Mutating a minibinder against an ErfK/YbiS/YcfS/YnhG family protein

The target is an ErfK/YbiS/YcfS/YnhG family protein from Eubacteriales.

Target sequence: MYRIEINTKKRILSLFNDNNLIKHYPVAVGKPSTPTPHGNWTITKKGLWGAQFGGHFMQLSVPWGIYGIHGTDKPWSISQAVSHGCVRMYSNDAAELYNLVPIGTPVYIY

Starting binder: SSLEDLDVEDFMQENMEETLKFAFEEQGLPYDPETAVENNPFAKMSPEEQKELMKKLAAIKEAAAQ

In silico complex, binder last:
Amino acid sequence: MYRIEINTKKRILSLFNDNNLIKHYPVAVGKPSTPTPHGNWTITKKGLWGAQFGGHFMQLSVPWGIYGIHGTDKPWSISQAVSHGCVRMYSNDAAELYNLVPIGTPVYIY
Amino acid sequence: SSLEDLDVEDFMQENMEETLKFAFEEQGLPYDPETAVENNPFAKMSPEEQKELMKKLAAIKEAAAQ
Repeated sequence: MYRIEINTKKRILSLFNDNNLIKHYPVAVGKPSTPTPHGNWTITKKGLWGAQFGGHFMQLSVPWGIYGIHGTDKPWSISQAVSHGCVRMYSNDAAELYNLVPIGTPVYIY
Repeated sequence: SSLEDLDVEDFMQENMEETLKFAFEEQGLPYDPETAVENNPFAKMSPEEQKELMKKLAAIKEAAAQ
């Protein structure tokens, strides 16, 4: 079973299959004033979004807003705390993750 | 705030549900929160179209704030 861990201090998304680490991805996260929500979430929806979001969008189960893991047209922002709370990936990394993980995949953000 | 300098990704992320609802409304499509992310109208828009749409919403919000 796939699961995702996102370390917001290191700005790394880690993909696991059960206890086996598959891959690390560098990510952008929310700035301090608009932080990426810490917690245990799931991927609830997946969709193709416009070029501004790098194509692929995976919605998280955060109940107070639409937050997601997605690509970006701002690759220079990766590894920075600069978003309004979404997790940005290089667009090819987002596409790879999108095609691997199903709806219901656990996402732990810390 | 200058609409020509609008950072579309930032604007949309700041008000994600509002911007998504607006996009459906402007396309004459019903908004369903259960399917909106999957069926979002942005997927079919060019970057220019997205920017023009978000500029329209930003102007409406600016007017309402006065």

Every structure and outcome here is a computed prediction, not a laboratory measurement.

What does the binder loop mutation p.Glu38Tyr do? The starting design, our reference, has no reliable pose, so its contacts are unknown.

Result: Predicted binding is weaker. The pose stays uncertain, offering no explanation.

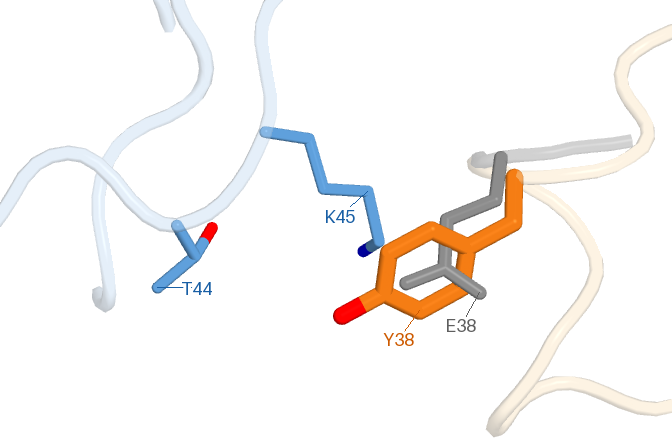
p.Glu38Tyr near target Thr44 and Lys45, with the old binder overlaid on the new pose (old side chain gray, new orange, target blue). Each close-up shows one of several predicted models, with close polar atoms joined by dashes; the description keeps to bonds found in a majority of the models.

How do p.Asp7Asn and p.Ala43Gly fare? Both alter loops in the same unplaced reference.

Result: The prediction is essentially unchanged. Asn7 only grazes target Lys74, and Gly43 brushes target Leu48, Trp49 and Gly50.

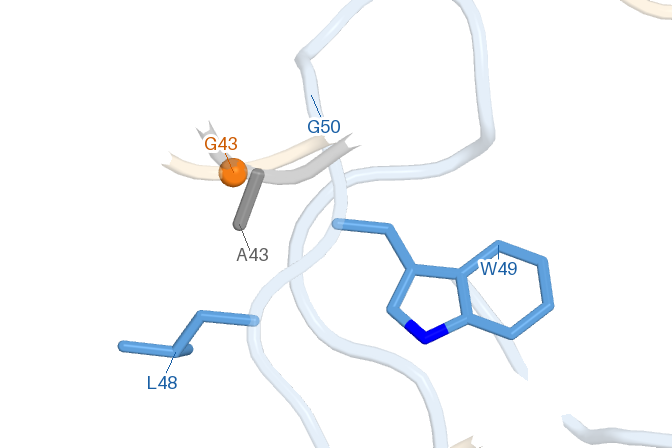
p.Ala43Gly with target Leu48, Trp49 and Gly50.

What about p.Asp10Glu in helix 1 with p.Leu20His in helix 2? Neither original residue has known contacts.

Result: The candidate underperforms in silico, with no dependable pose to show why.

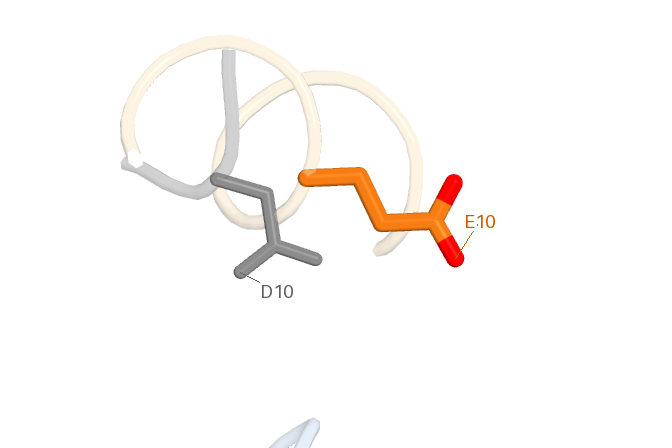
p.Asp10Glu, with the old binder overlaid on the new pose and no target residue nearby.

What happens when p.Glu9Asp and p.Glu38Asp shorten two acids? These helix 1 and loop residues also lack assigned partners.

Result: The predicted effect is negative, and the binder's placement remains unresolved.

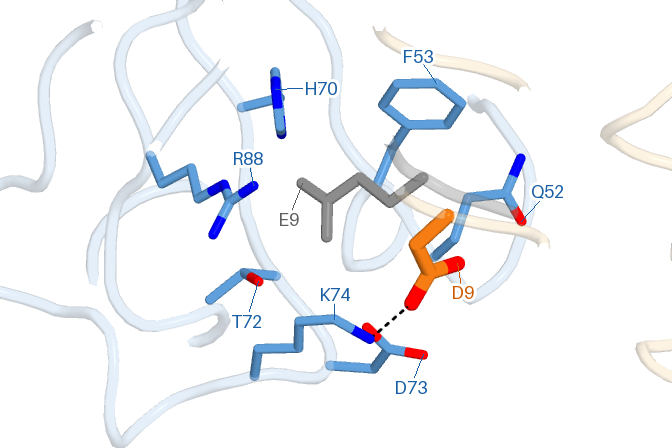
p.Glu9Asp with target His70, Asp73, Lys74 and Arg88.

How does the binder respond to p.Gln13Glu in helix 1 and p.Phe42Leu in a loop? Again, the old contacts are unknown.

Result: Predicted binding is far stronger, and this becomes the reference. Glu13 forms a salt bridge with target Arg88, hydrogen bonds to His70 and the His84 backbone, and rests against His84 and Cys86. Leu42 has no persistent contact. A carboxylate anchoring this polar site is the likely explanation, though the mutations are not tested separately.

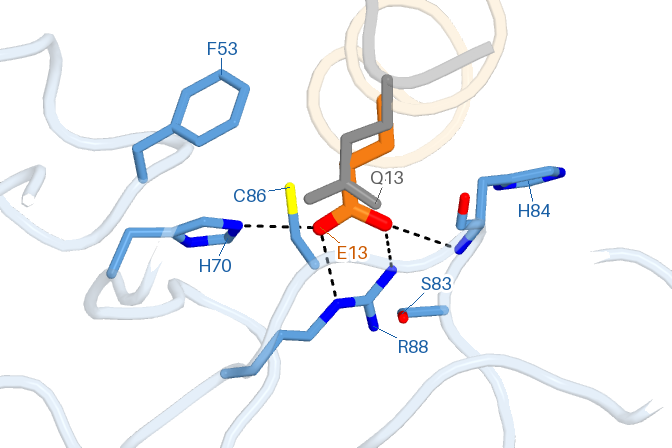
p.Gln13Glu with target His70, His84, Cys86 and Arg88.

What comes of p.Val8Ile with p.Glu17Gln? Val8 in helix 1 touches target Gln52, and Glu17 in helix 2 touches target Ile66.

Result: The pair scores below the reference. Both keep their partners and binder Glu13 adds contact with target Phe53, so the cause is unclear.

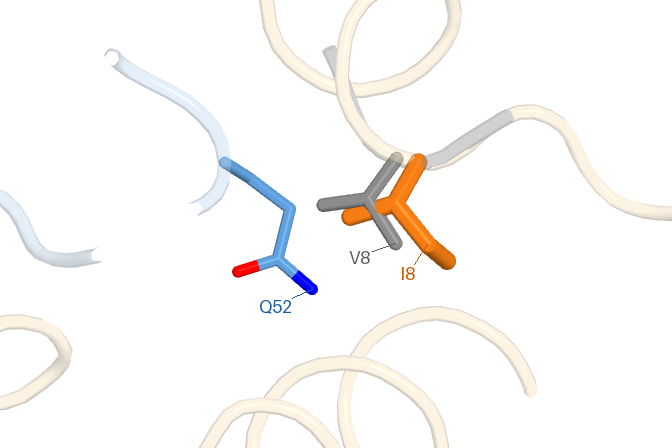
p.Val8Ile beside target Gln52.

How do p.Leu20Tyr and p.Glu34Gln compare? Leu20 lies against target Trp49, while the backbone of loop residue Glu34 hydrogen bonds to target Lys45.

Result: This candidate comes out behind in the prediction. Tyr20 only skims target Trp49 and Phe57, Gln34 hardly reaches Lys45, and binder Glu9 loses its salt bridge to target Lys74. The larger ring may fit poorly and shift the binder.

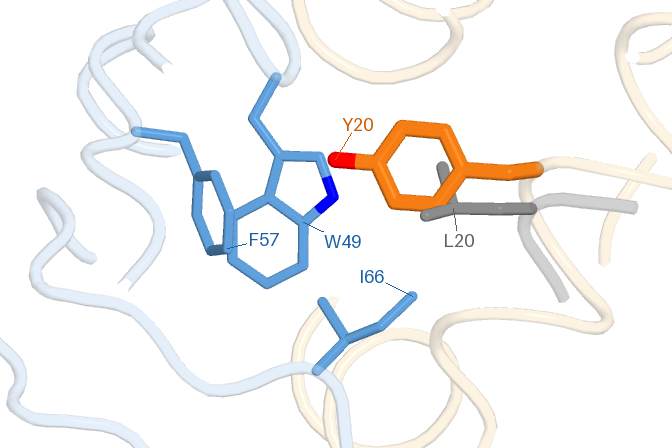
p.Leu20Tyr with target Trp49, Phe57 and Ile66.

Does p.Asp32Asn matter? This loop aspartate makes no lasting target contact.

Result: The candidate scores level with the reference, which stays. Asn32 also remains off the interface, so its charge seems unimportant, although binder Asp10 loses a backbone hydrogen bond to target His84.

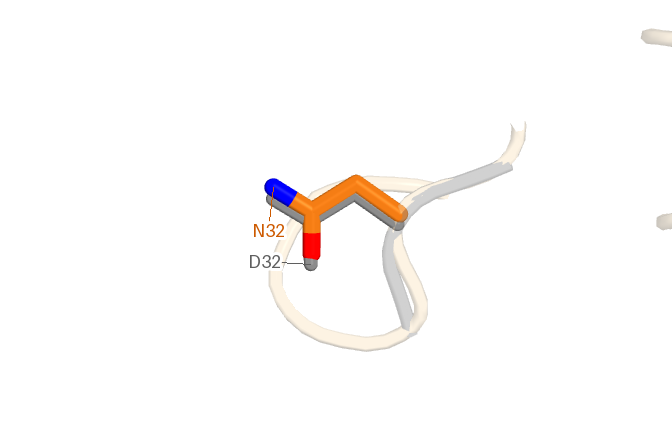
p.Asp32Asn, with no target residue nearby.

What is the effect of p.Glu14Ile with p.Met16Leu? Glu14 in helix 1 touches target His84, and Met16 in helix 2 nestles against target Trp49, Phe57 and Ile66.

Result: Predicted binding is much weaker. Both keep those partners and Leu16 adds target Phe53, but binder Glu9 loses its Lys74 salt bridge. Branched leucine may fit less well than flexible methionine, or the lost acid may matter.

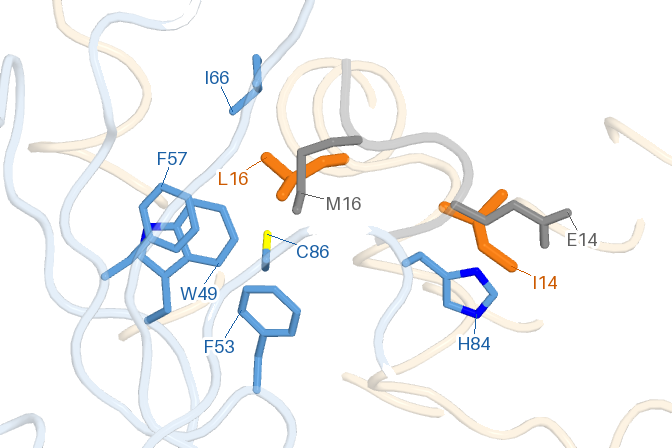
p.Met16Leu and p.Glu14Ile with target Trp49, Phe53, Phe57, Ile66 and His84.

What do p.Asp10Tyr and p.Gln50Tyr bring? Asp10 contacts target His84 and forms a salt bridge with Arg88, while Gln50 in helix 3 touches target Gln52.

Result: The predicted effect is strongly negative. Tyr10 lies against target Lys31, Ser83 and His84, and Tyr50 adds a hydrogen bond to the target Trp49 backbone. Losing the Arg88 salt bridge plausibly outweighs these gains.

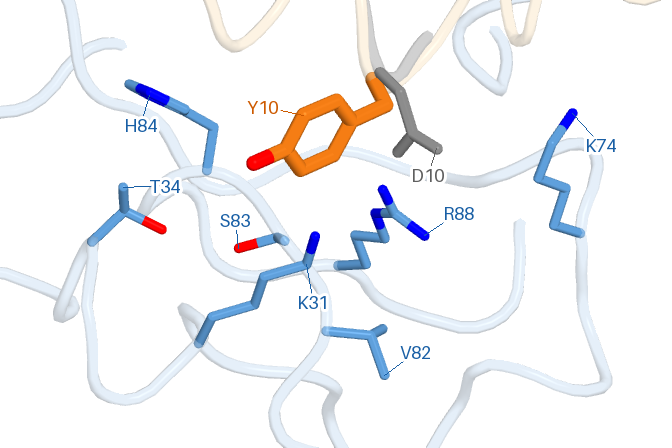
p.Asp10Tyr with target Lys31, Ser83, His84 and Arg88.

Where do p.Met16Ser and p.Glu38Trp lead? Met16 meets the target's hydrophobic Trp49, Phe57 and Ile66, and Glu38 touches target Lys45.

Result: The candidate falls far behind in the prediction and no longer has a reliable pose. Small, polar serine probably leaves that patch uncovered, though Trp38 may contribute.

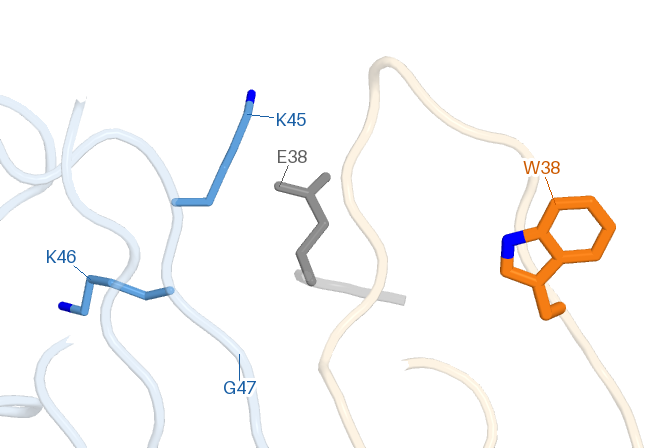
p.Glu38Trp near target Lys45, Lys46 and Gly47, with the variant overlaid on the earlier pose.

How about p.Glu34Asp with p.Val37Phe? Glu34's backbone bonds to target Lys45. Loop residue Val37 sits against target Lys45, Trp49, Phe57 and Gln59, its backbone hydrogen bonding to Trp49.

Result: The pair underperforms badly in silico. Phe37 reaches more target residues, adding Lys46 and Gly47, but both backbone bonds disappear. The ring may push the loop out of position.

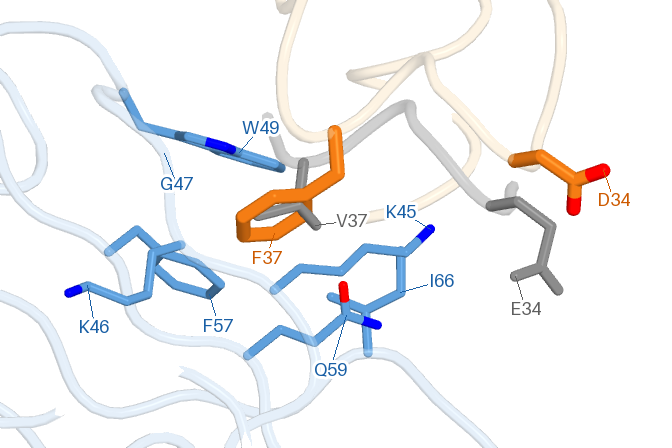
p.Val37Phe and p.Glu34Asp with target Lys45, Trp49, Phe57 and Gln59.

What does p.Val8Ile do alone? Val8 rests against target Gln52.

Result: Predicted binding is weaker, so this mutation could account for the earlier loss alongside p.Glu17Gln. Ile8 still touches Gln52, and the contacts do not explain the cost of its extra carbon.

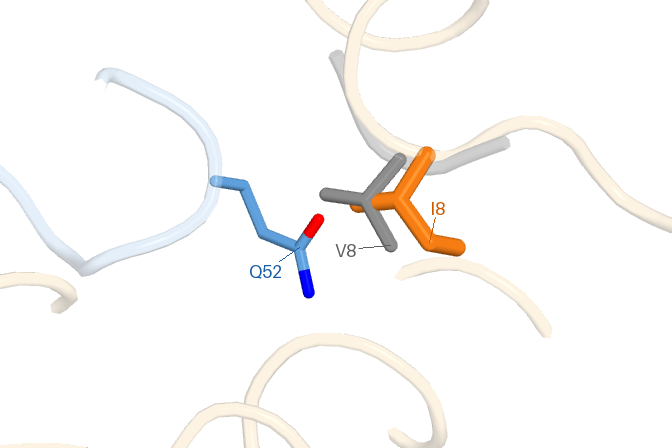
p.Val8Ile next to target Gln52.

Does p.Thr19Ser make a difference? Thr19 in helix 2 has no regular partner on the target.

Result: It outperforms the reference in silico and replaces it. Ser19 has no partner either, so any benefit is presumably indirect, perhaps through the binder's own fold.

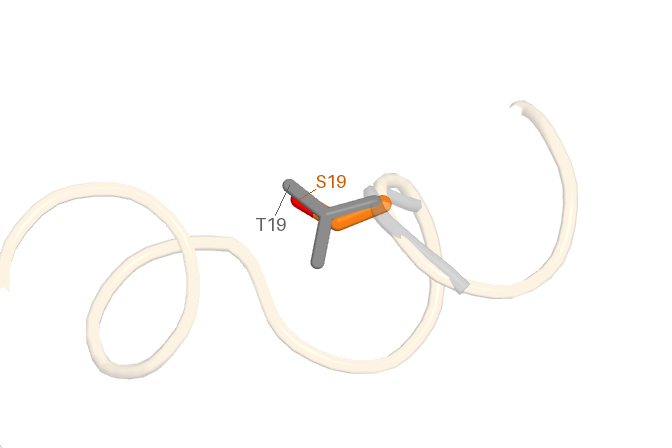
p.Thr19Ser, with no target residue nearby.

What follows from p.Glu14Arg with p.Asn40Thr? Glu14 touches target His84, and loop residue Asn40 touches target Trp49.

Result: The candidate scores far below the reference. Both contacts persist, but binder Asp10 loses its salt bridge to target Arg88. As with Ile14, removing the acid may disturb helix 1's fit, though neither mutation is isolated.

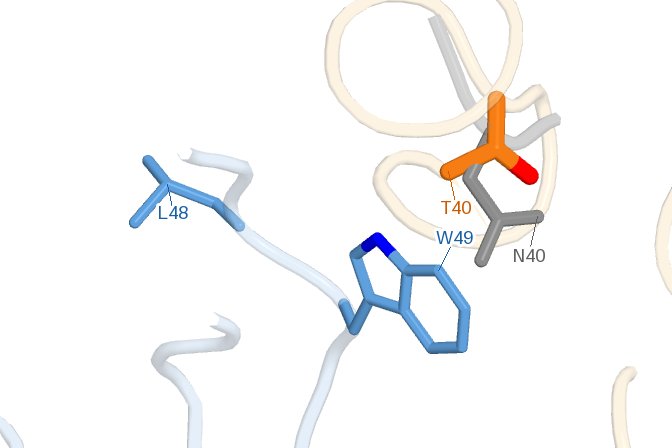
p.Asn40Thr with target Leu48 and Trp49.

How do p.Glu9Ser and p.Met12Val perform in helix 1? Glu9 forms salt bridges with target Lys74 and Arg88 and hydrogen bonds to Thr72, but lies near the like-charged Asp73. Met12 touches target Phe53.

Result: The pair comes out ahead in the prediction and becomes the reference. Ser9 hydrogen bonds to target Asp73 and Lys74, and binder Val8, Ser9, Val12 and Leu42 all meet Phe53. Relieved repulsion and closer packing may compensate for the lost salt bridges, with credit possibly shared.

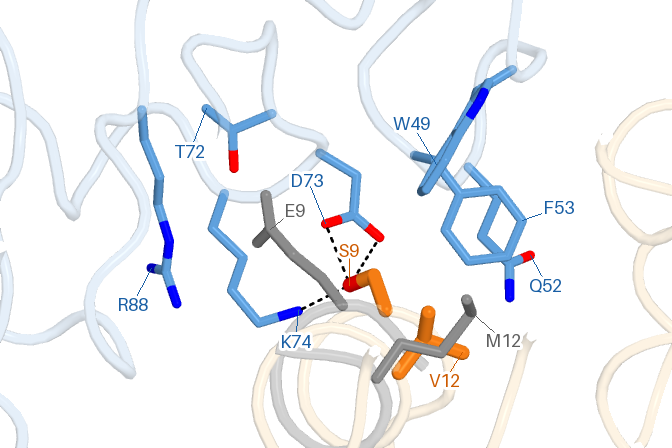
p.Glu9Ser and p.Met12Val with target Phe53, Asp73, Lys74 and Arg88.

What happens with p.Ser9Leu and p.Glu34Asp? Ser9 touches target Phe53 and bonds to Asp73 and Lys74, while Glu34 now only grazes target Lys45.

Result: The predicted effect is negative. Asp34 gains a backbone bond to Lys45, and Leu9 contacts target Gln52, Phe53, Lys74 and Arg88. However, Ser9's hydrogen bonds vanish, and binder Val8 and Leu42 leave Phe53, suggesting leucine is too bulky and nonpolar here.

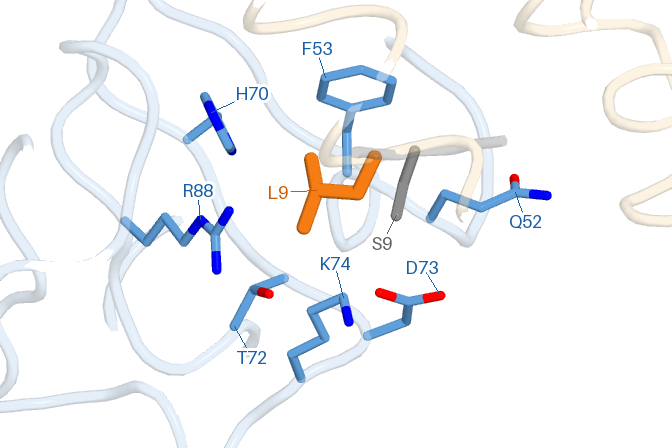
p.Ser9Leu with target Phe53, Asp73, Lys74 and Arg88.

The best design overall carries p.Glu9Ser, p.Met12Val, p.Gln13Glu, p.Thr19Ser and p.Phe42Leu. Its modelled interface is confident, and its predicted binding is far stronger than at the start.

Final binder: SSLEDLDVSDFVEENMEESLKFAFEEQGLPYDPETAVENNPLAKMSPEEQKELMKKLAAIKEAAAQ

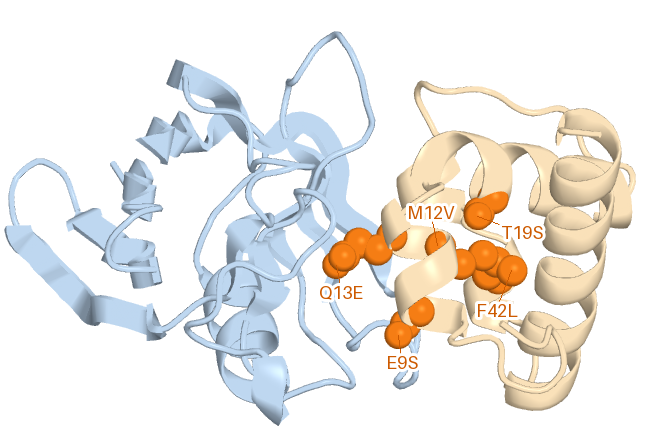
The final complex, with the target pale blue, the binder pale orange and side chains that differ from the start as orange spheres.

What does this target want from a binder? The predictions favor acids at binder positions 10 and 13, facing target Arg88 and His84, with Glu13 also reaching His70. Binder Glu14 beside His84 seems worth keeping, and Asp7 pairs with target Lys74. Position 9, by target Asp73 and Lys74, appears to suit a small, neutral hydrogen bonder.

On the hydrophobic side, the predictions favor modest aliphatic side chains: binder Val8, Val12 and Leu42 around target Phe53, flexible Met16 across Trp49, Phe57 and Ile66, and Leu20 and Val37 against Trp49, with Val37's backbone bond intact. Serine is preferred at position 19, away from the interface.

They disfavor extra bulk at binder positions 8, 9, 10, 20 and 37, replacing Met16, and removing the acids near target His84. Apart from p.Val8Ile, these warnings rest on paired mutations and are tentative. Touching more target residues does not by itself improve predicted binding.